Target, a biotin/lipoyl-containing protein from Pseudonocardia: MAETPIRMPKLSMTMEEGEFADWLVAPGDTVTKGTPLAVVLTDKVEMEIESEVTGTVTRLTAAEGDVVPVGGPLGYVDATDEDGLGDLDDLLS

Starting nanobody, numbered sequentially along the chain: EVQLVESGGGLVQPGGSLRLSCAASGRTFSILEAGWFRQAPGKGRELVASINSITGILYYPDSVEGRFTISRDNAKRMVYLQMNSLRAEDTAVYYCAALVIDGGTTSTYYWGQGTQVTVSS

The two are predicted to dock like this:
């Protein structure tokens, strides 16, 4: 039962904060490493933030237009302890 | 991982020029931004130039604007700093730096070992 924060990354050497633009996921969504989670903005760079973990999105705390410091939380994922297992076969038939 | 090796430092008179080079190796496609920092004795590390890998946007602080130029050659995996109109206060160890993001929200600085620039009459 460990929530892993989704944090604002440092995207340039002068960056101290970024603007949150949009979520690409919703609470309850299942994500894997590399799943696009959100869009953030810096001076002239718009960038998708990707998940670093496999798990379930629990909370989305940032909203469009929020200014969030580097390292500040944007939202949370309830992650497994051992990432790296594929989840493509979750839909067994 | 990224490895960075600087060269081109030395002794120069005020008003002179030097060109620093930084050779990058390893996972250089991961570099989001490259830059040059300097550290004078008894002072902290100061950013003096950066170039964004995505947009090509450049940054210089006021102290070097118009005198220093950062550039890159992606085919050679090189980053350069052209320093003109050098002043005594530019004396420092100069470090090449790379900011890398590895597919998530974590970013990491990689540093070279530094090259000494001394401006002295």
């Amino acid at each position: 039962m460990a929530e892993t924060p989704i944090r604002m990354p440092k995207l340039s050497m002068t960056m101290e904060e970024g603007e949150f633009a949009d979520w690409l996921v919703a609470p309850g969504d299942t994500v894997t490493k590399g799943t696009p989670l959100a869009v953030v903005l810096t001076d002239k760079v718009e960038m998708e933030i990707e998940s670093e973990v496999t798990g379930t999105v629990t909370r989305l705390t940032a909203a469009e237009g929020d200014v969030v410091p580097v390292g500040g939380p944007l939202g949370y994922v309830d992650a497994t302890d051992e990432d790296g297992l594929g989840d493509l076969d979750d839909l067994l038939s | 991982e990224v490895q960075l090796v600087e060269s081109g430092g030395g002794l120069v008179q005020p008003g002179g020029s030097l060109r620093l080079s930084c050779a990058a190796s390893g996972r250089t496609f991961s570099i989001l931004e490259a830059g040059w920092f300097r550290q004078a004795p008894g002072k902290g590390r100061e950013l003096v130039a950066s170039i964004n890998s995505i947009t090509g946007i450049l940054y210089y602080p006021d102290s070097v604007e118009g005198r220093f130029t950062i550039s890159r050659d992606n085919a050679k995996r090189m980053v350069y700093l052209q320093m003109n109109s050098l002043r005594a206060e530019d004396t420092a160890v100069y470090y090449c730096a790379a900011l890398v993001i590895d597919g998530g929200t974590t970013s990491t600085y990689y540093w070279g070992q530094g090259t000494q620039v001394t401006v002295s009459s």

All structures and binding effects here are computed estimates that experiments would need to confirm.

## Design 1: CDR3

What does G104D/T106V do to the starting nanobody?

Result: The modelled interaction gets weaker. Binder T106 hydrogen-bonds to target E52, whereas valine makes no steady contact. D104 gains a backbone hydrogen bond to E52 but brings two negative charges together, and binder I101 leaves target P9. Repulsion and lost contacts probably both contribute. The starting nanobody remains the working design.

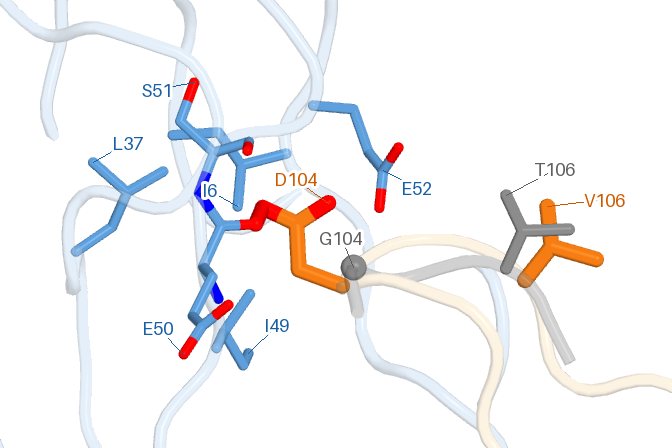
G104D/T106V near target I49, E50 and E52, with old side chains gray, new ones orange and target residues blue. Throughout, dashed lines are the polar contacts of just the one model drawn; the description keeps to bonds found in a majority of the models.

## Design 2: CDR1

How does L32Q/E33I fare?

Result: It is predicted to be severely damaging, with no reliable bound structure. In the working design, binder L32 rests against target L11 and M47, while E33 touches target S12 and M13 and hydrogen-bonds to the M13 backbone. Swapping the nonpolar and polar roles plausibly mismatches both sites.

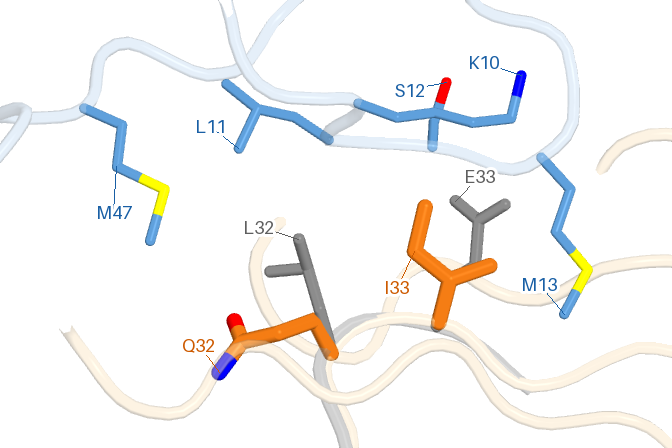
L32Q/E33I laid onto the earlier pose, beside target L11, S12, M13 and M47.

## Design 3: CDR1 and CDR3

What follows from A34K/L99H/S107Y?

Result: Predicted binding weakens greatly, and the pose is uncertain. Binder L99 originally lies along target K10 through M13, S107 hydrogen-bonds to the K10 backbone, and A34 grazes M13. Larger or more polar groups may fit poorly here, though no single mutation can be blamed.

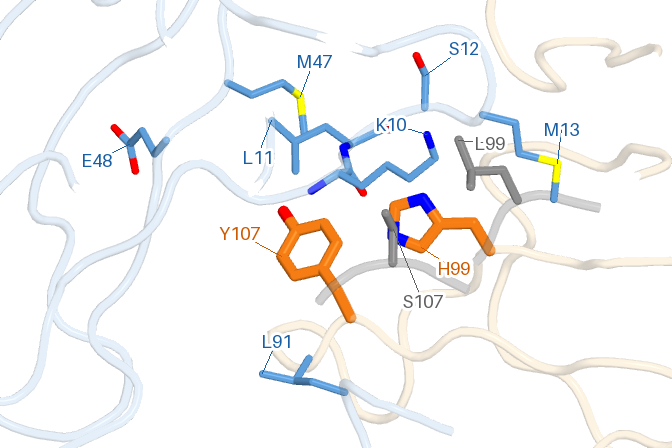
L99H and S107Y near target K10, L11, S12 and M13.

## Design 4: Around target M13

What happens with A34L/A97H/L99I?

Result: The trio is predicted to diminish binding sharply, leaving no trustworthy pose. Both binder alanines only skim target M13, while L99 covers K10 through M13. Isoleucine branches nearer the backbone than leucine, which, along with the added bulk, could disturb that fit.

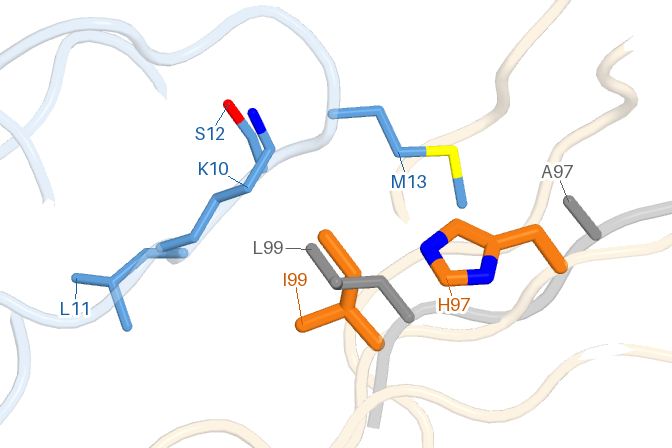
L99I and A97H beside target K10, L11, S12 and M13.

## Design 5: CDR1 and CDR3

How does the interface respond to L32F/G35P/T105L?

Result: The modelled interaction gets much weaker, and placement is unreliable. Leucine cannot form side-chain hydrogen bonds, as binder T105 does with target E52. F32 enlarges a residue facing target L11 and M47, and P35 constrains the backbone near M13. Any of these could matter.

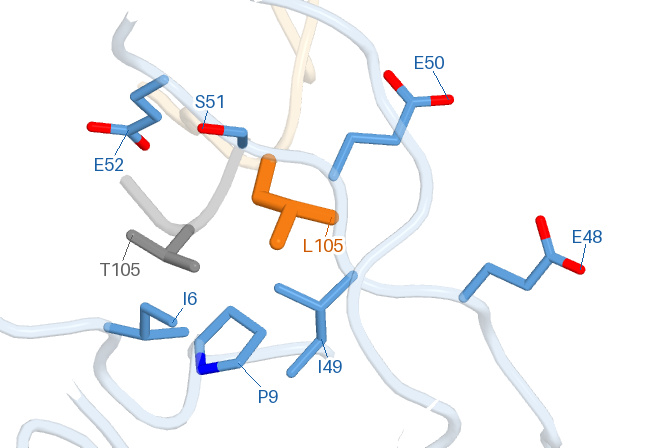
T105L laid onto the earlier pose, near target P9, I49, E50 and E52.

## Design 6: CDR2 and CDR3

What is the effect of N52F/T105S/S107T?

Result: It is predicted to boost binding and becomes the working design. Binder N52 hardly reaches target L11 and V45, but phenylalanine spreads over S12, K44 and V45, plausibly filling unused space. S105 stays against target I49 and hydrogen-bonds to the E50 backbone instead of E52. T107 preserves the bond to target K10. Binder I101 loses target P9, and T106 loses its backbone bond to E52.

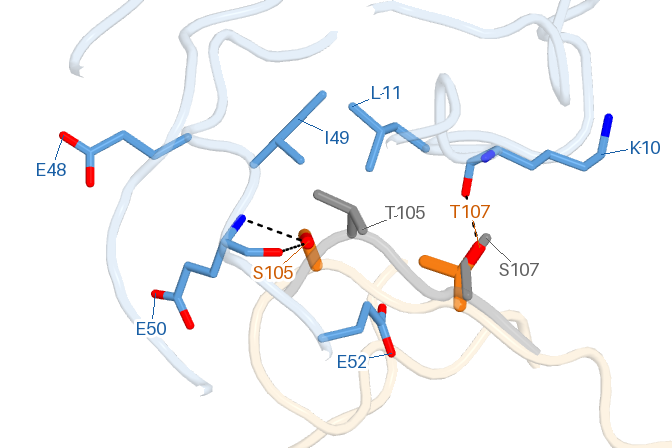
T105S and S107T near target K10, I49, E50 and E52, with the old binder laid onto the new pose.

## Design 7: CDR2 and CDR3

What does S50D/A98Y do?

Result: The pair is predicted to be highly damaging, and no dependable pose emerges. Binder S50 and A98 both brush target M13, with S50 also near K44. A charge and a large ring may be hard to accommodate beside the methionine.

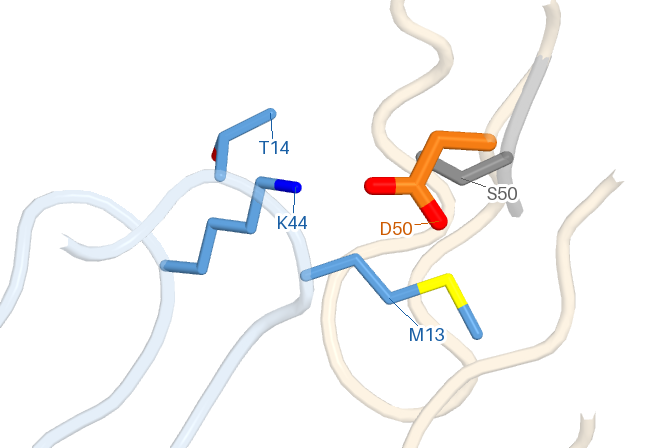
S50D laid onto the earlier pose, near target M13, T14 and K44.

## Design 8: CDR1 and CDR3

How does A34L/G103P compare with the working design?

Result: The modelled interaction gets stronger, and both mutations are carried forward. Binder L34 still only grazes target M13, and P103 lightly touches target K33 and E50. Binder G104 gains a backbone hydrogen bond to E50, while I101 loses target M47 and T106 its remaining bond to E52. Proline may steady the loop. The gain also suggests that A34L alone does not explain design 4.

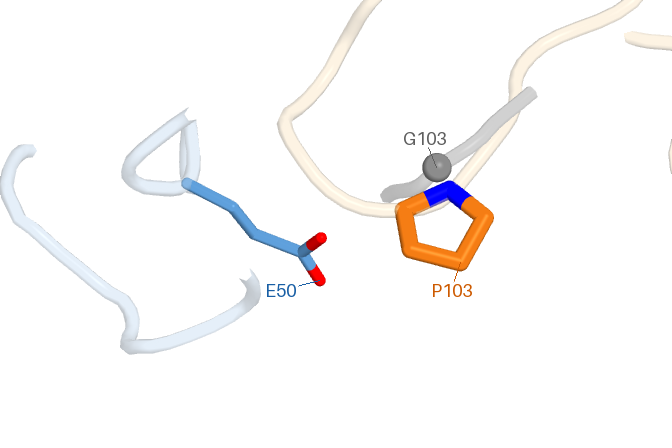
G103P beside target E50.

## Design 9: CDR2 and CDR3

What changes with F52Y/T106I?

Result: The pair is predicted to strengthen binding, making this the working design. Binder Y52 keeps the ring contacts with target S12, K44 and V45 and adds a hydrogen bond to the L11 backbone, presumably through its hydroxyl. I106 rests against target E52, which threonine now scarcely touched. Binder T55 also gains a bond to the K44 backbone. Either mutation may contribute.

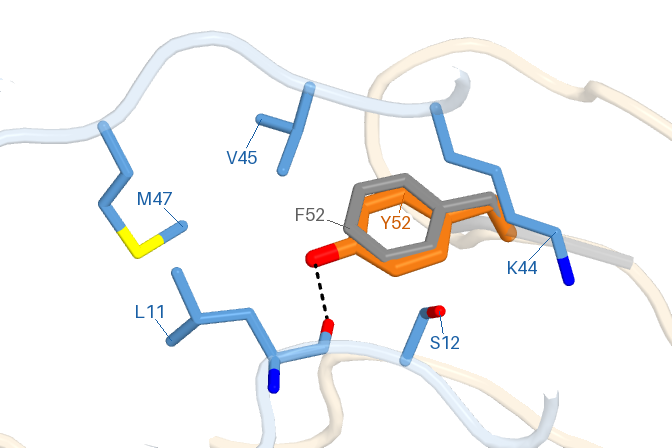
F52Y among target L11, S12, K44 and V45.

## Design 10: CDR2 and CDR3

What comes of Y52I/G104Q/Y109W?

Result: Predicted binding diminishes steeply. Binder I52 retains target K44 and V45 but loses S12 and the L11 hydrogen bond. Q104 trades the backbone bond to target E50 for contact with E52, and binder T55 loses its bond to K44. W109 touches target K10 and M13 as tyrosine does, so the missing bonds are the likelier cause.

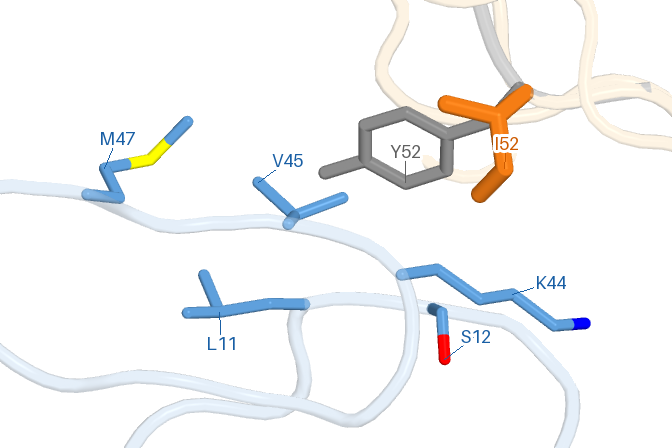
Y52I among target L11, S12, K44 and V45.

## Design 11: CDR1 and CDR3

How does L34T/A97T/S105Y perform?

Result: It is predicted to weaken binding greatly. Binder T34 remains marginal and T97 gains contact with target M13. Y105 stretches along target M47 through E50, bonding to the E48 backbone instead of E50. Meanwhile, binder F37 leaves M13, and T55 and G104 lose their hydrogen bonds. The new contacts seem to come at the expense of the existing fit.

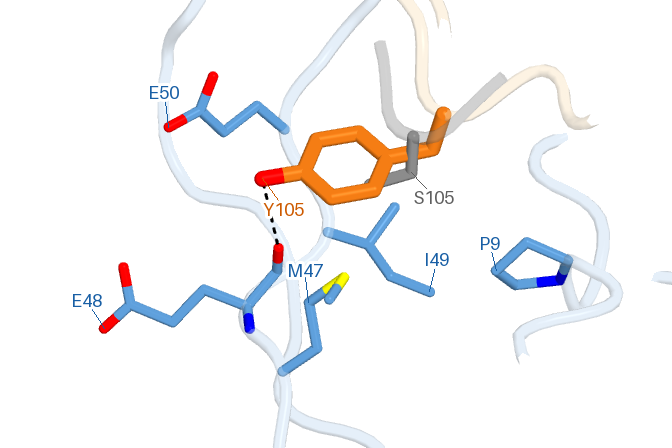
S105Y along target M47, E48, I49 and E50.

## Design 12: Two hydroxyls

What does Y52F/S105G do?

Result: The modelled interaction gets far weaker. Binder F52 keeps the ring contacts but loses the bond to target L11. G105 gives up target I49 and the E50 bond, and hardly reaches P9. Binder T55 and G104 lose their bonds too, suggesting that the hydroxyls help position neighboring residues.

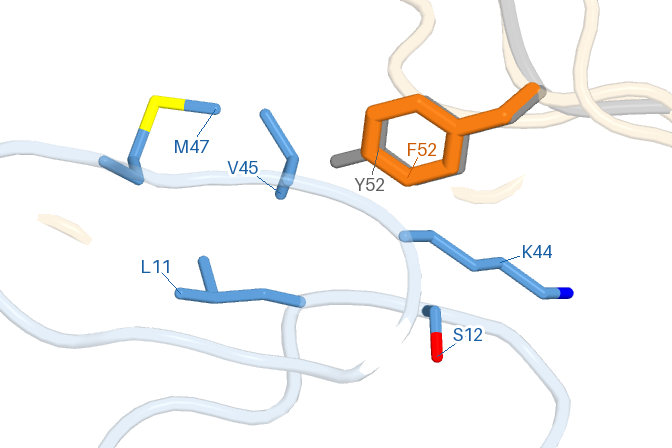
Y52F beside target L11, S12, K44 and V45.

## Design 13: Around target M13

What is the effect of L34G/S50T?

Result: It is predicted to be tolerated, with little change, and the working design stays. Binder G34 grazes target M13 just as leucine does. T50 gains contact with M13 and a hydrogen bond to target K44, but binder L47 leaves M13. These shifts may cancel, and leucine at 34 appears dispensable.

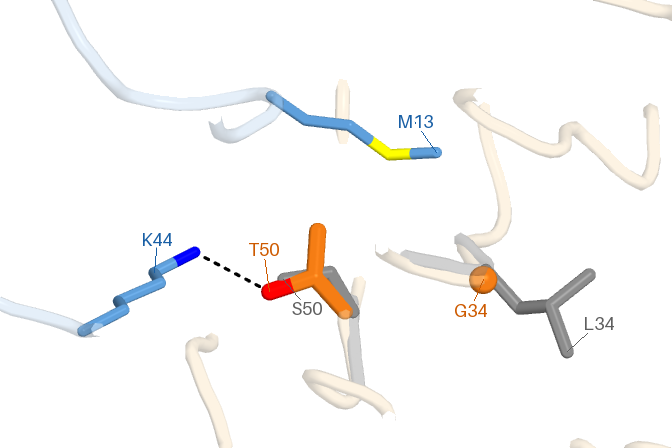
L34G/S50T near target M13 and K44.

## Design 14: CDR3

How does G104N/S105R fare?

Result: It is predicted to diminish binding markedly. Binder R105 forms a salt bridge with target E50, but positions 104 and 105 both lose their earlier hydrogen bonds to that residue. Position 105 also leaves target P9 and I49, and binder I106 leaves E52. Charge pairing apparently cannot replace the close fit of small residues.

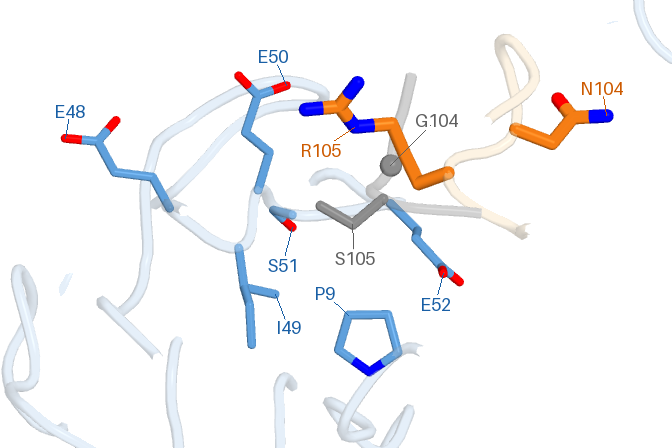
G104N/S105R near target P9, I49, E50 and E52.

## Design 15: CDR2 and CDR3

What happens with Y52F/T107S?

Result: Predicted binding weakens. Binder S107 keeps the hydrogen bond to the target K10 backbone, but F52 loses the one to L11. Binder T55 again loses its K44 bond, and L99 shifts from L11 toward K10. The steeper drop in design 12, which shares Y52F, hints that S105 matters in its own right.

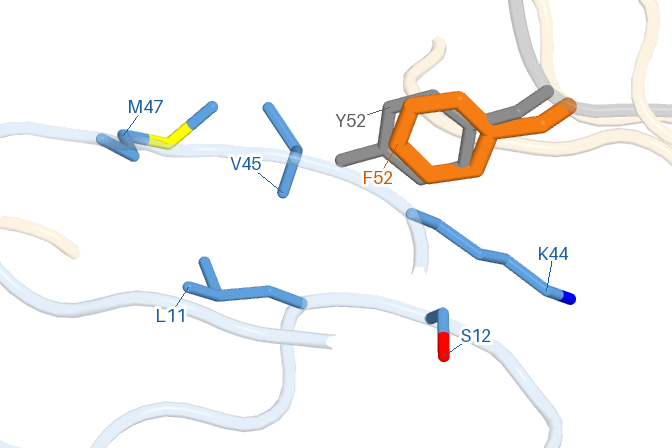
Y52F near target L11, S12, K44 and V45.

## Design 16: CDR2 and CDR3

What follows from Y52L/S105G?

Result: This pair is predicted to be strongly damaging. Binder L52 holds only target S12, and G105 merely skims P9 and E50. The hydrogen bonds from binder 52, 55, 104 and 105 disappear, as does the salt bridge between binder E33 and target K44. Both loops seem to lose their footing.

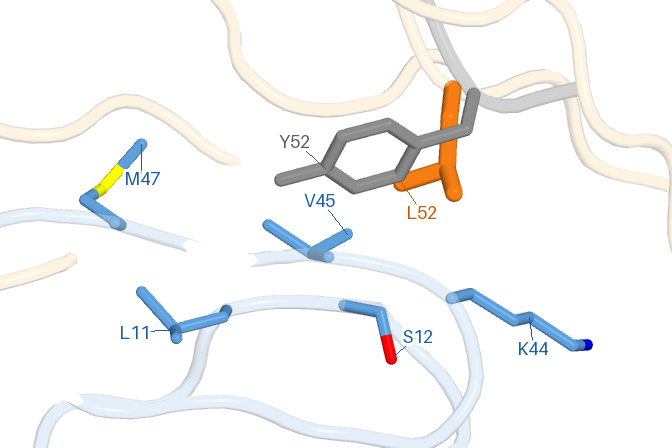
Y52L beside target L11, S12, K44 and V45.

## Design 17: CDR1

How does the interface respond to L34E/G35R?

Result: The modelled interaction gets much weaker, with no credible pose. Both binder positions originally just brush target M13, so lost contacts explain little. Charged side chains may suit this nonpolar neighborhood poorly or disturb the nanobody's fold.

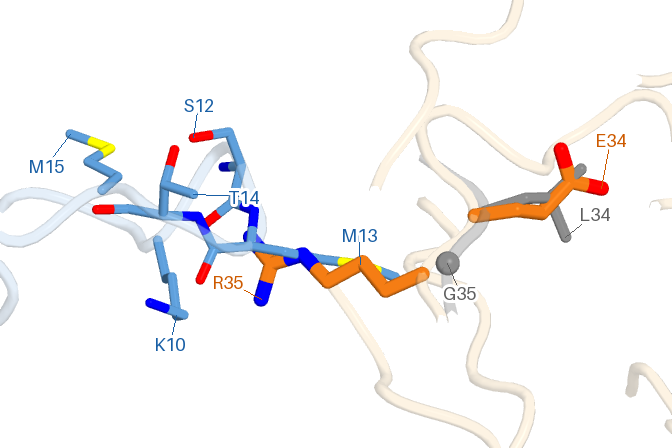
L34E/G35R laid onto the earlier pose, near target S12, M13 and T14.

## Design 18: CDR2 and CDR3

What does G56D/I57K/T107S do?

Result: It is predicted to weaken binding. Binder position 56 stays out of contact, and S107 keeps the bond to target K10. K57 exchanges packing against target K44 for a salt bridge and a hydrogen bond with D43, while binder T55 loses its K44 bond. The hold on K44 may be worth more, though T107S could also contribute.

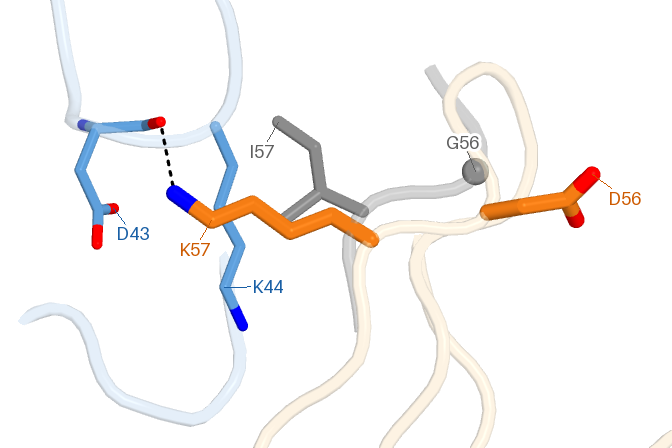
G56D and I57K near target D43 and K44.

## Design 19: CDR2 and CDR3

What comes of Y52H/T107A?

Result: Predicted binding diminishes greatly. Binder H52 reproduces tyrosine's contacts, including the bond to target L11, but A107 touches target K10 without hydrogen-bonding. Binder G104 loses its E50 bond, S105 leaves P9 and L99 leaves L11, despite new contacts at target V45 and M47. Losing the hydroxyl at 107 may loosen CDR3, although histidine's share is unresolved.

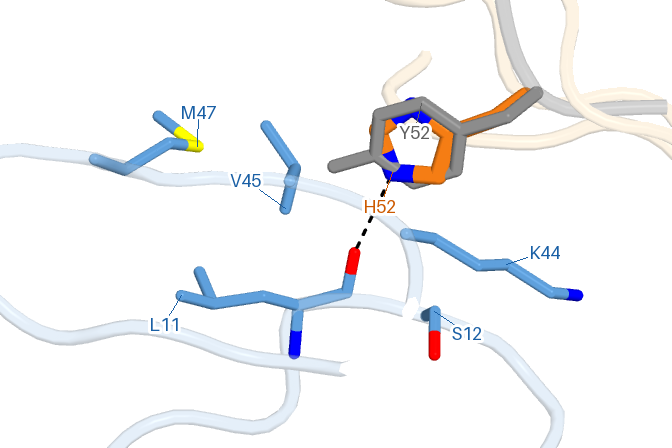
Y52H among target L11, S12, K44, V45 and M47.

## What this target wants

Design 9 is the best overall, carrying A34L/N52Y/G103P/T105S/T106I/S107T. Its interface is modelled with confidence, and it is predicted to bind far more strongly than the starting nanobody.

Final sequence: EVQLVESGGGLVQPGGSLRLSCAASGRTFSILELGWFRQAPGKGRELVASIYSITGILYYPDSVEGRFTISRDNAKRMVYLQMNSLRAEDTAVYYCAALVIDPGSITTYYWGQGTQVTVSS

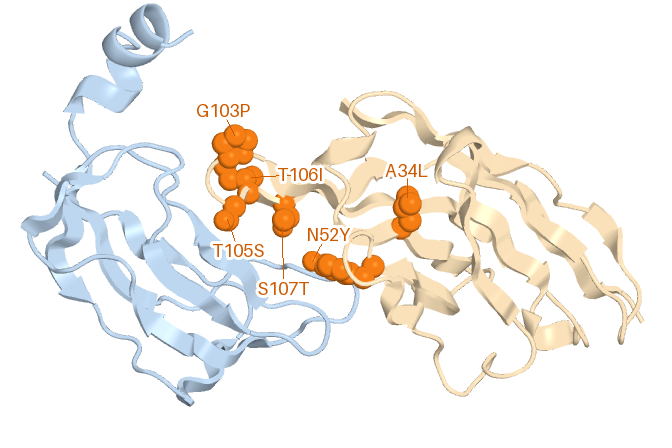
The final complex, with the target pale blue, the binder pale orange and side chains that differ from the start as orange spheres.

The predictions favor a largely nonpolar surround for target L11 and M13, supplied by binder L32, F37, L47, L99 and Y109. Binder E33 complements it by bonding to the M13 backbone and pairing with target K44. At binder 52 they favor tyrosine, whose ring covers target S12, K44 and V45 while its hydroxyl can reach the L11 backbone. Binder T55 and I57 also hold K44.

In CDR3, the favored arrangement is P103 followed by small residues, G104 and S105, that hydrogen-bond to target E50. Binder I106 then rests on target E52, and the hydroxyl at 107 reaches the K10 backbone.

The predictions argue against charges at binder 34, 35 and 50, bulk at 104 and 105, removing the hydroxyls at 52, 105 and 107, and trading a close fit for a salt bridge. Because every design combines mutations, these preferences for individual positions remain inferences.